Shaping a minibinder against deoxyuridine 5'-triphosphate nucleotidohydrolase

The surface that the binder covered on deoxyuridine 5'-triphosphate nucleotidohydrolase was made of several strands, their adjoining loops and a short stretch of helix. The strands presented methionine, tryptophan and leucine side chains, while the loops contributed prolines, glycines and a few charges.

The target sequence was: MNNSNSQTIVKVKCLTPTAQIPKYEHPGDSGADLVAITEHTLKPMQWFAISTGISVEVPLGYEIQVRPRSGLASKNGITVLNTPGTIDSGYRGEIKVILLNLGPENFKITPGMKIAQLVIAPVVKGIFQEVDELSWSQRGSKGFGSTGIIDVDG

The starting design, a helical minibinder of 89 residues, was: GSEELARRVVEYLRRNLEKYREKAAGNPVVARIVERSANSIIRLVRELLVGGALKEALRSDDAETRAAVAYIRKFLRENGLDFDEVAAQ

A model of the two together, with the target as the first chain:
């Protein structure tokens, strides 16, 4: 379980002078704003990887998630299309935000525009143990498959 | 009625989206995602117009739902139809 008081240092390298370090807008926000450093016009159903001008180093045991900003979705039909949906702690390349324009109108991205949010999340590495049977669970095999009650610290 | 309007908007969408999908062929993984989104938007347009949920969809945070609304607005505007009257159905 994430502790809202938990903090970790994320080192940020600005790859250009115009890059902006991610900032949380309000106390308690789970995501820090990622800001575009280039201009690009997205036509309907087009996608493009928008440069942020930053790279990051997050401690082992954490990952980076690039998430949409709801304001872009609700007004413009713009979504974040990052593949894979997470960035490993070992990644040192520039963070680019892949935007997809699902709407019928061109959407112009300008330098300084907040285009996504960066979420830092802890990552737990599993030890997989093969078994013949799984324990009973109320959910059974519905949805995301069977998950039993797990004896873990928590 | 609403069934015929939905058919007209869906046909409009298919023509427009097909044109754009032809240009997305550079990355097969991304093109497949774009294809799924286009199909979802077409389905949403029909559901919103036939099911009478168009006005409620204006408050959605879902990008595909918002795109479907935007396509409906664009079609209605280009054909001289009033969005509010359609949304009240």
């Amino acid at each position: 379980m994430n502790n809202s008081n938990s903090q970790t240092i994320v080192k940020v390298k600005c790859l250009t002078p115009t890059a902006q370090i991610p900032k949380y807008e309000h106390p308690g926000d789970s995501g820090a704003d990622l800001v575009a450093i280039t201009e690009h016009t997205l036509k309907p159903m087009q996608w493009f990887a928008i440069s942020t001008g930053i790279s990051v180093e997050v401690p082992l045991g954490y990952e980076i998630q690039v998430r949409p900003r709801s304001g872009l979705a609700s007004k413009n039909g713009i979504t974040v299309l990052n593949t894979p949906g997470t960035i490993d702690s070992g990644y040192r390349g520039e963070i680019k935000v892949i935007l997809l324009n699902l709407g019928p109108e061109n959407f112009k991205i300008t330098p300084g525009m907040k285009i996504a949010q960066l979420v830092i999340a802890p990552v737990v590495k599993g030890i997989f143990q093969e078994v013949d049977e799984l324990s009973w669970s109320q959910r059974g095999s519905k949805g995301f498959g069977s998950t039993g009650i797990i004896d873990v610290d928590g | 009625g609403s069934e015929e309007l939905a058919r007209r908007v869906v046909e409009y969408l298919r023509r427009n989206l097909e044109k754009y999908r032809e240009k997305a062929a550079g990355n097969p993984v991304v093109a497949r995602i774009v294809e799924r989104s286009a199909n979802s938007i077409i389905r949403l347009v029909r559901e919103l117009l036939v099911g009478g949920a168009l006005k409620e969809a204006l408050r959605s945070d879902d990008a595909e739902t918002r795109a479907a609304v935007a396509y409906i607005r664009k079609f209605l505007r280009e054909n001289g139809l009033d969005f509010d009257e359609v949304a009240a159905q």

Every structure and outcome here reflects a computed view of the interface, and none was measured in a laboratory. Each trial applied one or more swaps to the binder that was best at that point, called the baseline. At the start, binder helices 1 and 2 lay against the target's P44, M45, W47, L100 and L102, and helix 4 ran from the target's A73 and S74 to its P104 and E105.

Trial 1 made V30A/I41L/A87L. In helix 2, V30 had rested on target W47 and I41 on target L102, while A87 in helix 5 had no regular partner. With these swaps in place, the target was predicted to be engaged far worse than by the baseline. The variant could not be placed reliably, so lost nonpolar contact along helix 2 was only a possible cause.

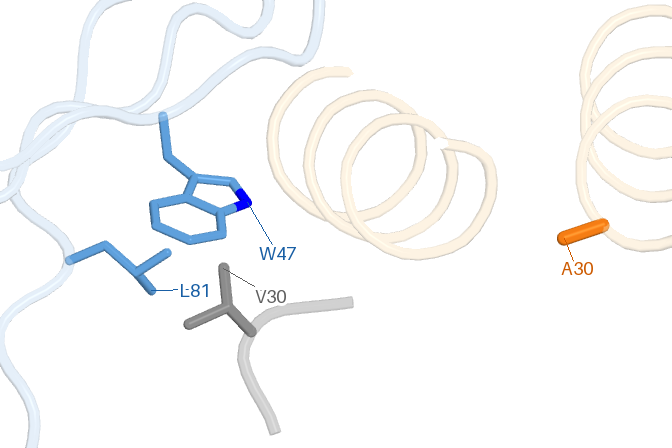
V30A is shown near target W47 and L81, with the old side chain gray, the new one orange and target residues blue. These views use one predicted model apiece and draw its polar contacts as dashes; only those that persist from model to model count as bonds in the text.

Trial 2 introduced A63V/R66A/A70G in helix 4. A63 had touched target T79, A70 had touched target P104, and R66 had lain against target A73 and S74, hydrogen bonding to the latter's backbone. Relative to the baseline, predicted affinity was raised, and the swaps were kept. V63 reached target A73, G77, T79 and L102, A66 still met target S74, and G70 only grazed target P104. Binder K74 traded its salt bridge with target E105 for a hydrogen bond to the backbone of target P104. The branched valine plausibly filled space that alanine had left empty, although its contribution was not isolated.

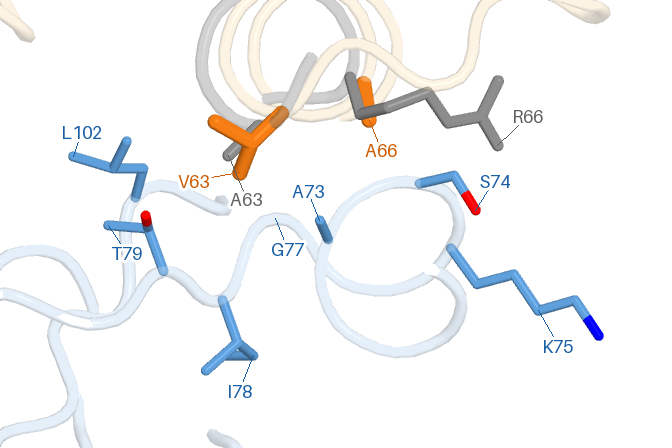
A63V and R66A are shown with target A73, S74, G77, T79 and L102.

Trial 3 tested Y20M alone, in helix 1, where the tyrosine had leaned on target P44 and M45. With this swap made, binding was expected to be poorer, and the baseline stood. Methionine kept both partners, and binder A24 gained contact with target W47, so the contacts did not explain the loss. A flexible chain may have covered this spot less well than a broad ring.

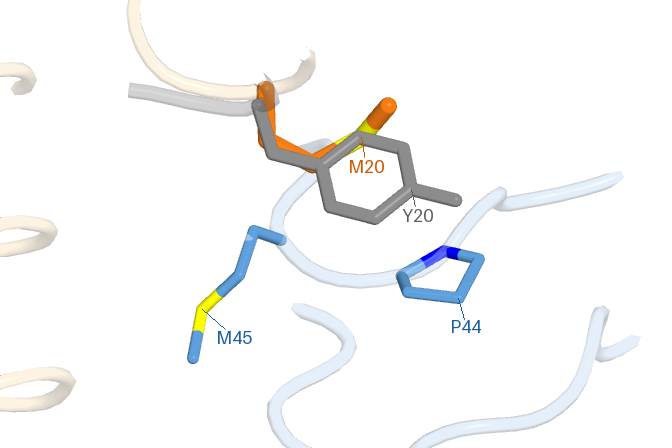
Y20M is shown beside target P44 and M45.

Trial 4 combined L17M/A66L/Y71E/K74M. L17 in helix 1 had touched target M45, and A66 target S74. Further along helix 4, Y71 and K74 had held the target's L102 to P104 loop through close contact and hydrogen bonds to its backbone. The modeling suggested that these swaps greatly loosened binding, and they were dropped. No dependable arrangement emerged. Glutamate and methionine cannot ordinarily donate those side-chain hydrogen bonds, which offered one likely reason.

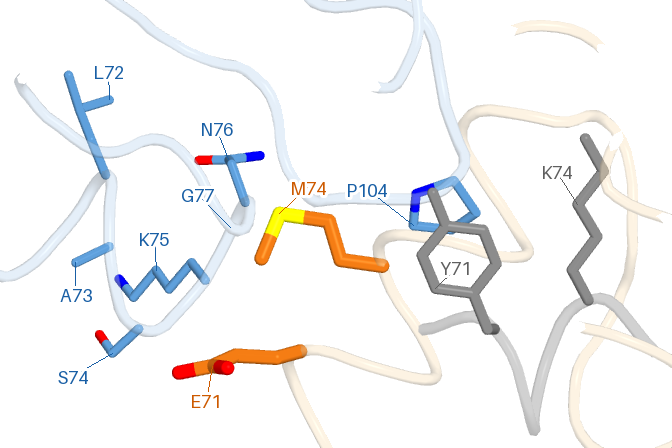
Y71E and K74M are shown with target L72 through G77 and P104.

Trial 5 made S60T/D61T/V63N. The loop residues S60 and D61 had only brushed target S74, whereas V63 had sat among target A73, G77, T79 and L102. Put simply, the swaps were predicted to make the binder stick less tightly, and they were not kept. Both threonines stayed peripheral. N63 formed a hydrogen bond to target T79 but lost target G77 and L102, suggesting that the polar bond did not repay the loss of a snug nonpolar fit.

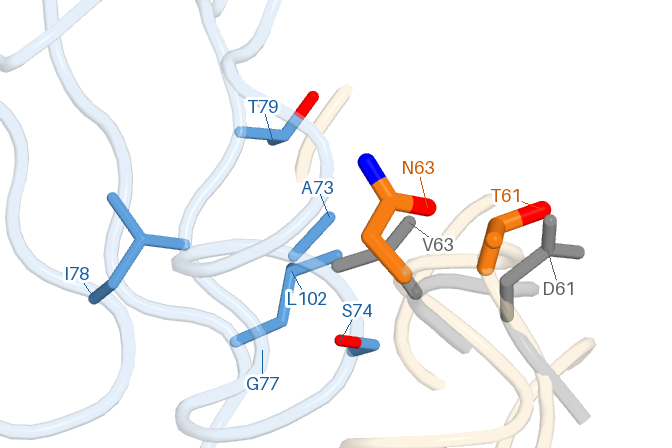
V63N and D61T are shown with target A73, S74, G77, T79 and L102.

Trial 6 applied V30F/V63M/Y71R. V30 had touched target W47 and L81, V63 had occupied the site around target T79, and Y71 had lain along target G103 and P104. For this variant, predicted affinity fell steeply, leaving the baseline unchanged. Its position on the target was uncertain. Crowding by the two larger replacements for valine and loss of the tyrosine ring were both plausible causes.

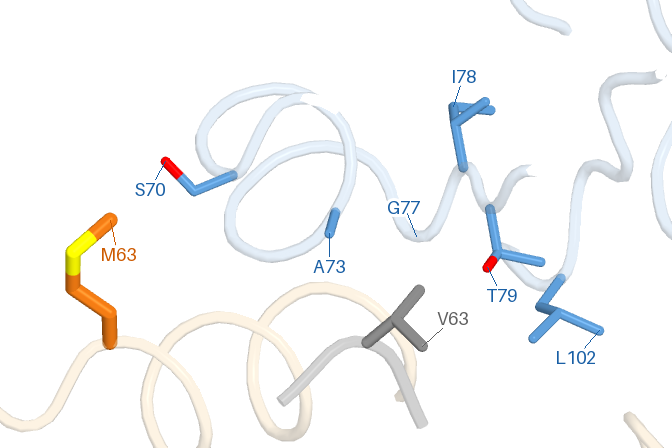
V63M is shown with target S70, A73, G77, T79 and L102.

Trial 7 made N16D/Y20M/K23E/S40R. Y20 had contacted target P44 and M45, while N16 and K23 in helix 1 and S40 in helix 2 had no lasting partners. With these swaps in place, the target was predicted to be engaged better, and the variant became the baseline. D16 met target P44, M20 lay against target M45 and W47, E23 skimmed target Q46, and R40 stayed clear. Binder V34 also picked up target W47, and Y71 target M45. Since Y20M alone had been unfavorable, the accompanying swaps may have let methionine settle toward the tryptophan, or simply outweighed its cost.

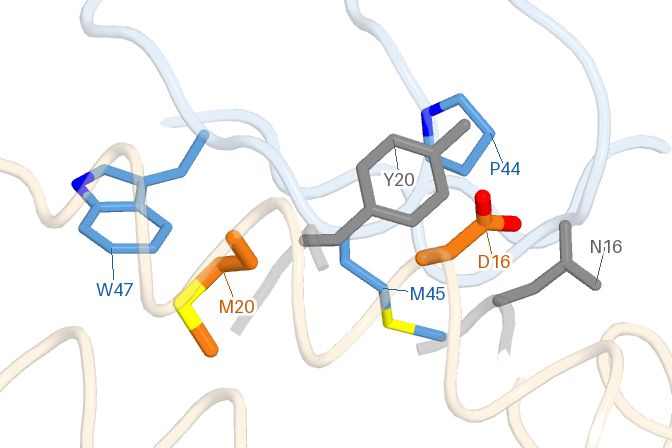
Y20M and N16D are shown with target P44, M45 and W47.

Trial 8 introduced D16E/A25L/D61I/R77H. D16 had touched target P44, and R77 in helix 4 had formed a salt bridge with target E105. Of the loop residues, A25 had no steady partner and D61 had grazed target S74. Computed affinity was lowered relative to the baseline, which was retained. E16, L25 and H77 made no consistent contact, I61 remained marginal, and M20 moved from target W47 to P44. Histidine is shorter than arginine and mostly uncharged, so the lost salt bridge probably contributed.

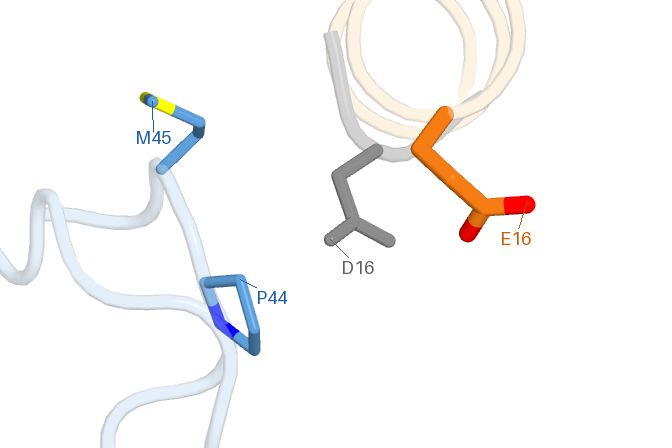
D16E is shown near target P44 and M45.

Trial 9 combined D16L/V34A/I41M/A67L. D16 had met target P44, V34 in helix 2 had nestled among target M45, W47 and L100, and both I41 and A67 had touched target L102. With these swaps made, binding was expected to be much poorer, and they were discarded. The binder shifted, leaving A34 and M41 without regular contacts. L16 reached target M45 and L67 reached target G77 and L102, but V63 lost target A73 and G77. Shrinking one central side chain while enlarging another may have tipped the binder off its seat.

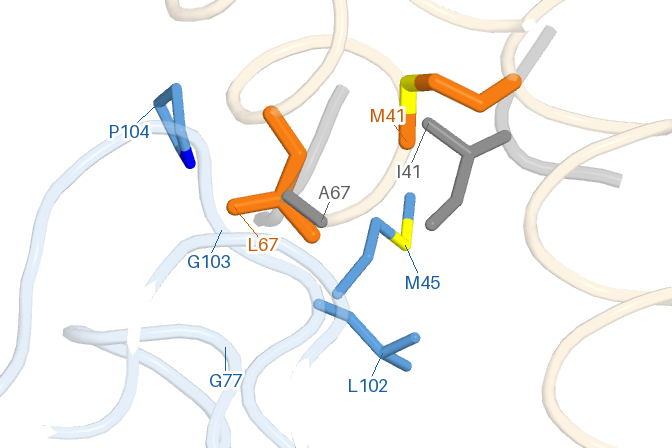
A67L and I41M are shown with target M45, G77, L102 and P104.

Trial 10 made D16N/V63P/G70A. D16 had rested on target P44, V63 had contacted target A73, G77, T79 and L102, and G70 had lain just within reach of target P104. The modeled complex suggested much looser binding, so the baseline stood. A70 gained firmer contact with target P104, but N16 disengaged, P63 lost target L102, and both M20 and V34 left target W47. Proline, which lacks a backbone amide hydrogen, may have altered the start of helix 4, although the other swaps could also have been responsible.

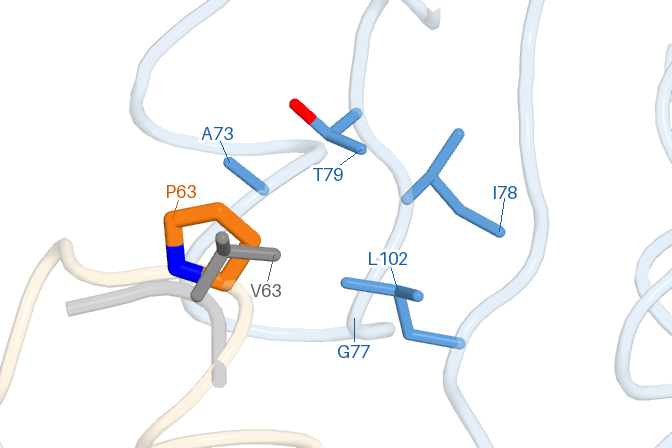
V63P is shown with target A73, G77, T79 and L102.

Trial 11 applied A31L/V63P/K74Q. A31 in helix 2 had brushed target W47, V63 had filled the site by target T79, and K74 had both a hydrogen bond to the backbone of target P104 and, in this baseline, a salt bridge with target E105. In short, the binder was predicted to stick far less tightly, and the swaps were set aside. No trustworthy placement was found. Neutral glutamine could not have kept the salt bridge, and the proline was again a suspect.

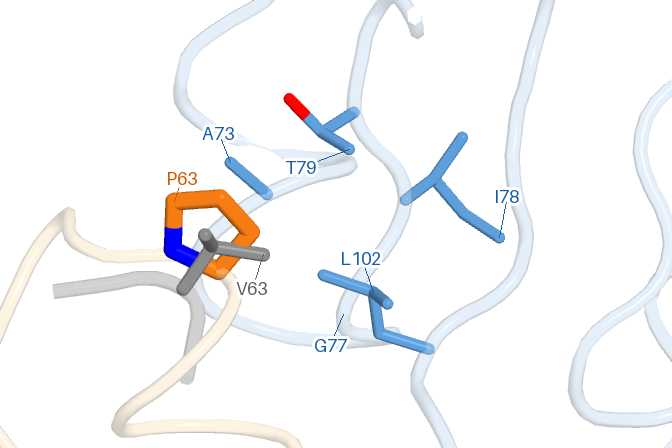
V63P is shown beside target A73, G77, I78, T79 and L102.

Trial 12 tested V30T alone, where valine had touched target W47 and L81. For this variant, predicted affinity rose, and the swap was carried forward. T30 kept close contact only with target W47, and binder M20 gained target Q46. Threonine retains valine's branched shape but has a hydroxyl in place of a methyl, which may have suited a partly exposed position. The gain belonged to this swap, though the contacts did not fully account for it.

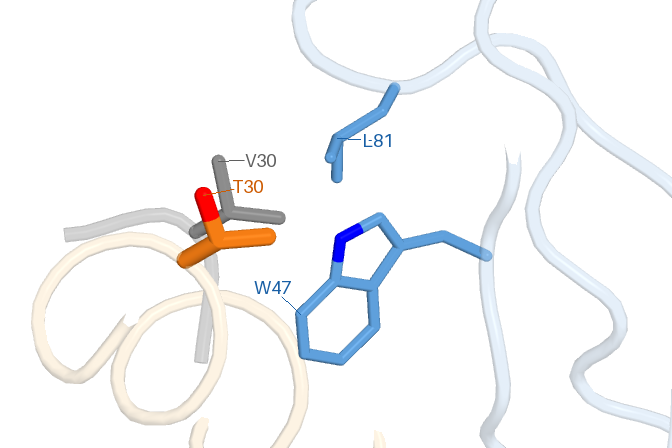
V30T is shown with target W47 and L81.

Trial 13 made D16S/L17M/N27M/T30I. D16 had touched target P44 and L17 target M45, while T30 and the loop residue N27 had both met target W47. With these swaps in place, the target was predicted to be engaged worse than by the baseline, which remained. M17, M27 and I30 kept those partners, but S16 made only glancing contact. Binder E23 exchanged a salt bridge with target K43 for a hydrogen bond to target Q46, which M20 no longer touched. A weaker hold by helix 1, or the return of a nonpolar residue at position 30, could have explained the decline.

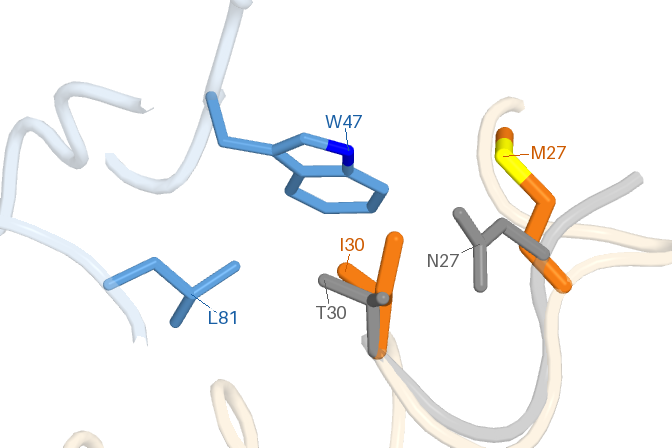
T30I and N27M are shown with target W47 and L81.

Trial 14 introduced L13V/A31I/S37K. L13 in helix 1 had contacted target M45, and in helix 2, A31 had grazed target W47 and S37 had touched target L102. Relative to the baseline, modeled affinity was raised, and the swaps were adopted. K37 spanned target L100 and L102, I31 remained marginal, and V13 and L17 eased away from target M45. Binder E23 added a hydrogen bond to target Q46. The long hydrocarbon stem of lysine may have covered the leucines better than serine could, but the swaps were not separated.

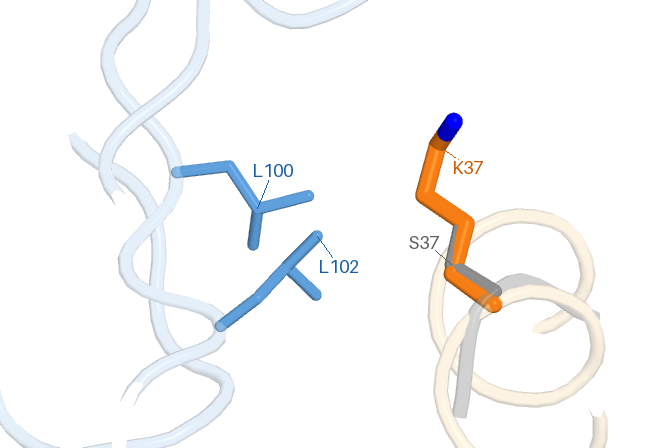
S37K is shown with target L100 and L102.

Trial 15 combined D16R/V63P/Y71M. D16 had met target P44, V63 target A73, G77 and T79, and Y71 target M45, G103 and P104. With these swaps made, binding was expected to be far poorer, and none was kept. R16 gained a hydrogen bond to the backbone of target P104 and P63 retained valine's partners, but M71 touched only target P104. Binder E23 lost its bonds to target K43 and Q46, and V34 lost target M45. The missing ring and the proline were both plausible causes.

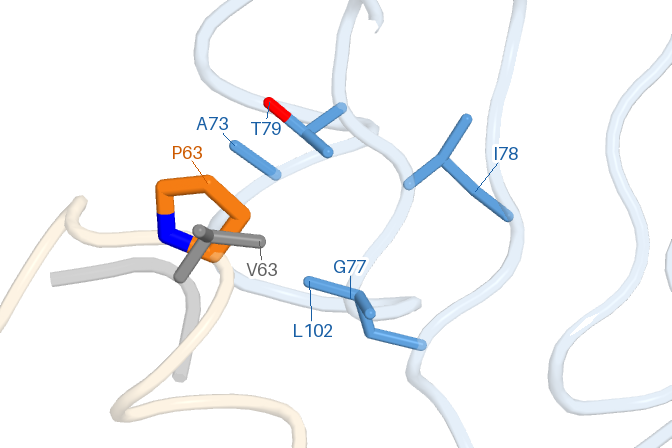
V63P is shown near target A73, G77, T79 and L102.

Trial 16 made I33Y/K37A/I41Q/E64N. In helix 2, I33 had skimmed target L81 and N82, K37 had covered target L100 and L102, and I41 had touched target L102, which E64 in helix 4 only brushed. For this variant, predicted affinity fell sharply, and the baseline stood. Y33 reached target L100, A37 and, faintly, Q41 met target M45, and N64 remained marginal. Withdrawing nonpolar cover from target L102 was a likely reason.

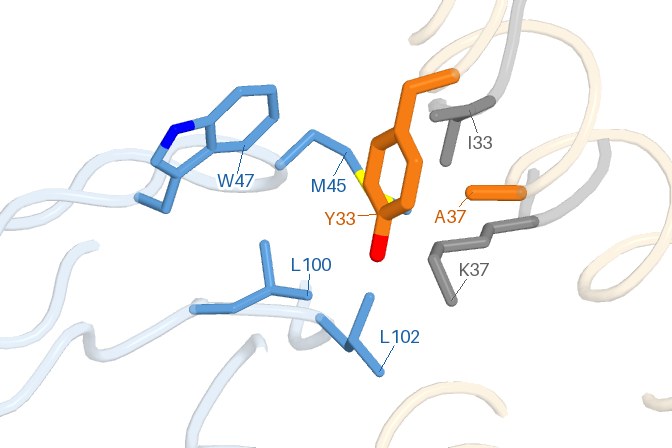
I33Y and K37A are shown with target M45, W47, L100 and L102.

The best design overall came from trial 14. It carried A63V/R66A/A70G, N16D/Y20M/K23E/S40R, V30T and L13V/A31I/S37K, and was predicted to bind far better than the starting design, through a confidently modeled interface.

Its sequence was: GSEELARRVVEYVRRDLEKMREEAAGNPVTIRIVERKANRIIRLVRELLVGGALKEALRSDDVETAAAVGYIRKFLRENGLDFDEVAAQ

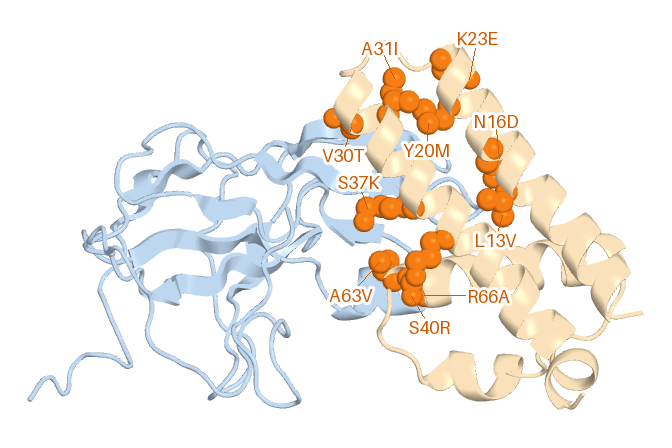
The whole final complex is shown with the target pale blue, the binder pale orange and the side chains that differ from the start as orange spheres.

The predictions favored a closely fitted, largely nonpolar center. Binder M20 and V34 covered target M45 and W47, while I41, a small A67 and the stem of K37 covered target L102. A compact, branched valine suited position 63, facing target A73, G77 and T79, and the aromatic Y71 linked target M45 to the loop at G103 and P104. Around the rim, they favored polar side chains: aspartate at 16 beside target P44, glutamate at 23 for target K43 and Q46, threonine at 30 beside target W47, and the basic K74 and R77 near target P104 and E105.

They disfavored variants with proline, asparagine or methionine at binder position 63, without the ring at 71 or the positive charges at 74 and 77, or with less nonpolar cover from helix 2. Most of these preferences were inferred from grouped swaps. Only V30T and Y20M were tested alone, and methionine at 20 was favored only in the company of other changes.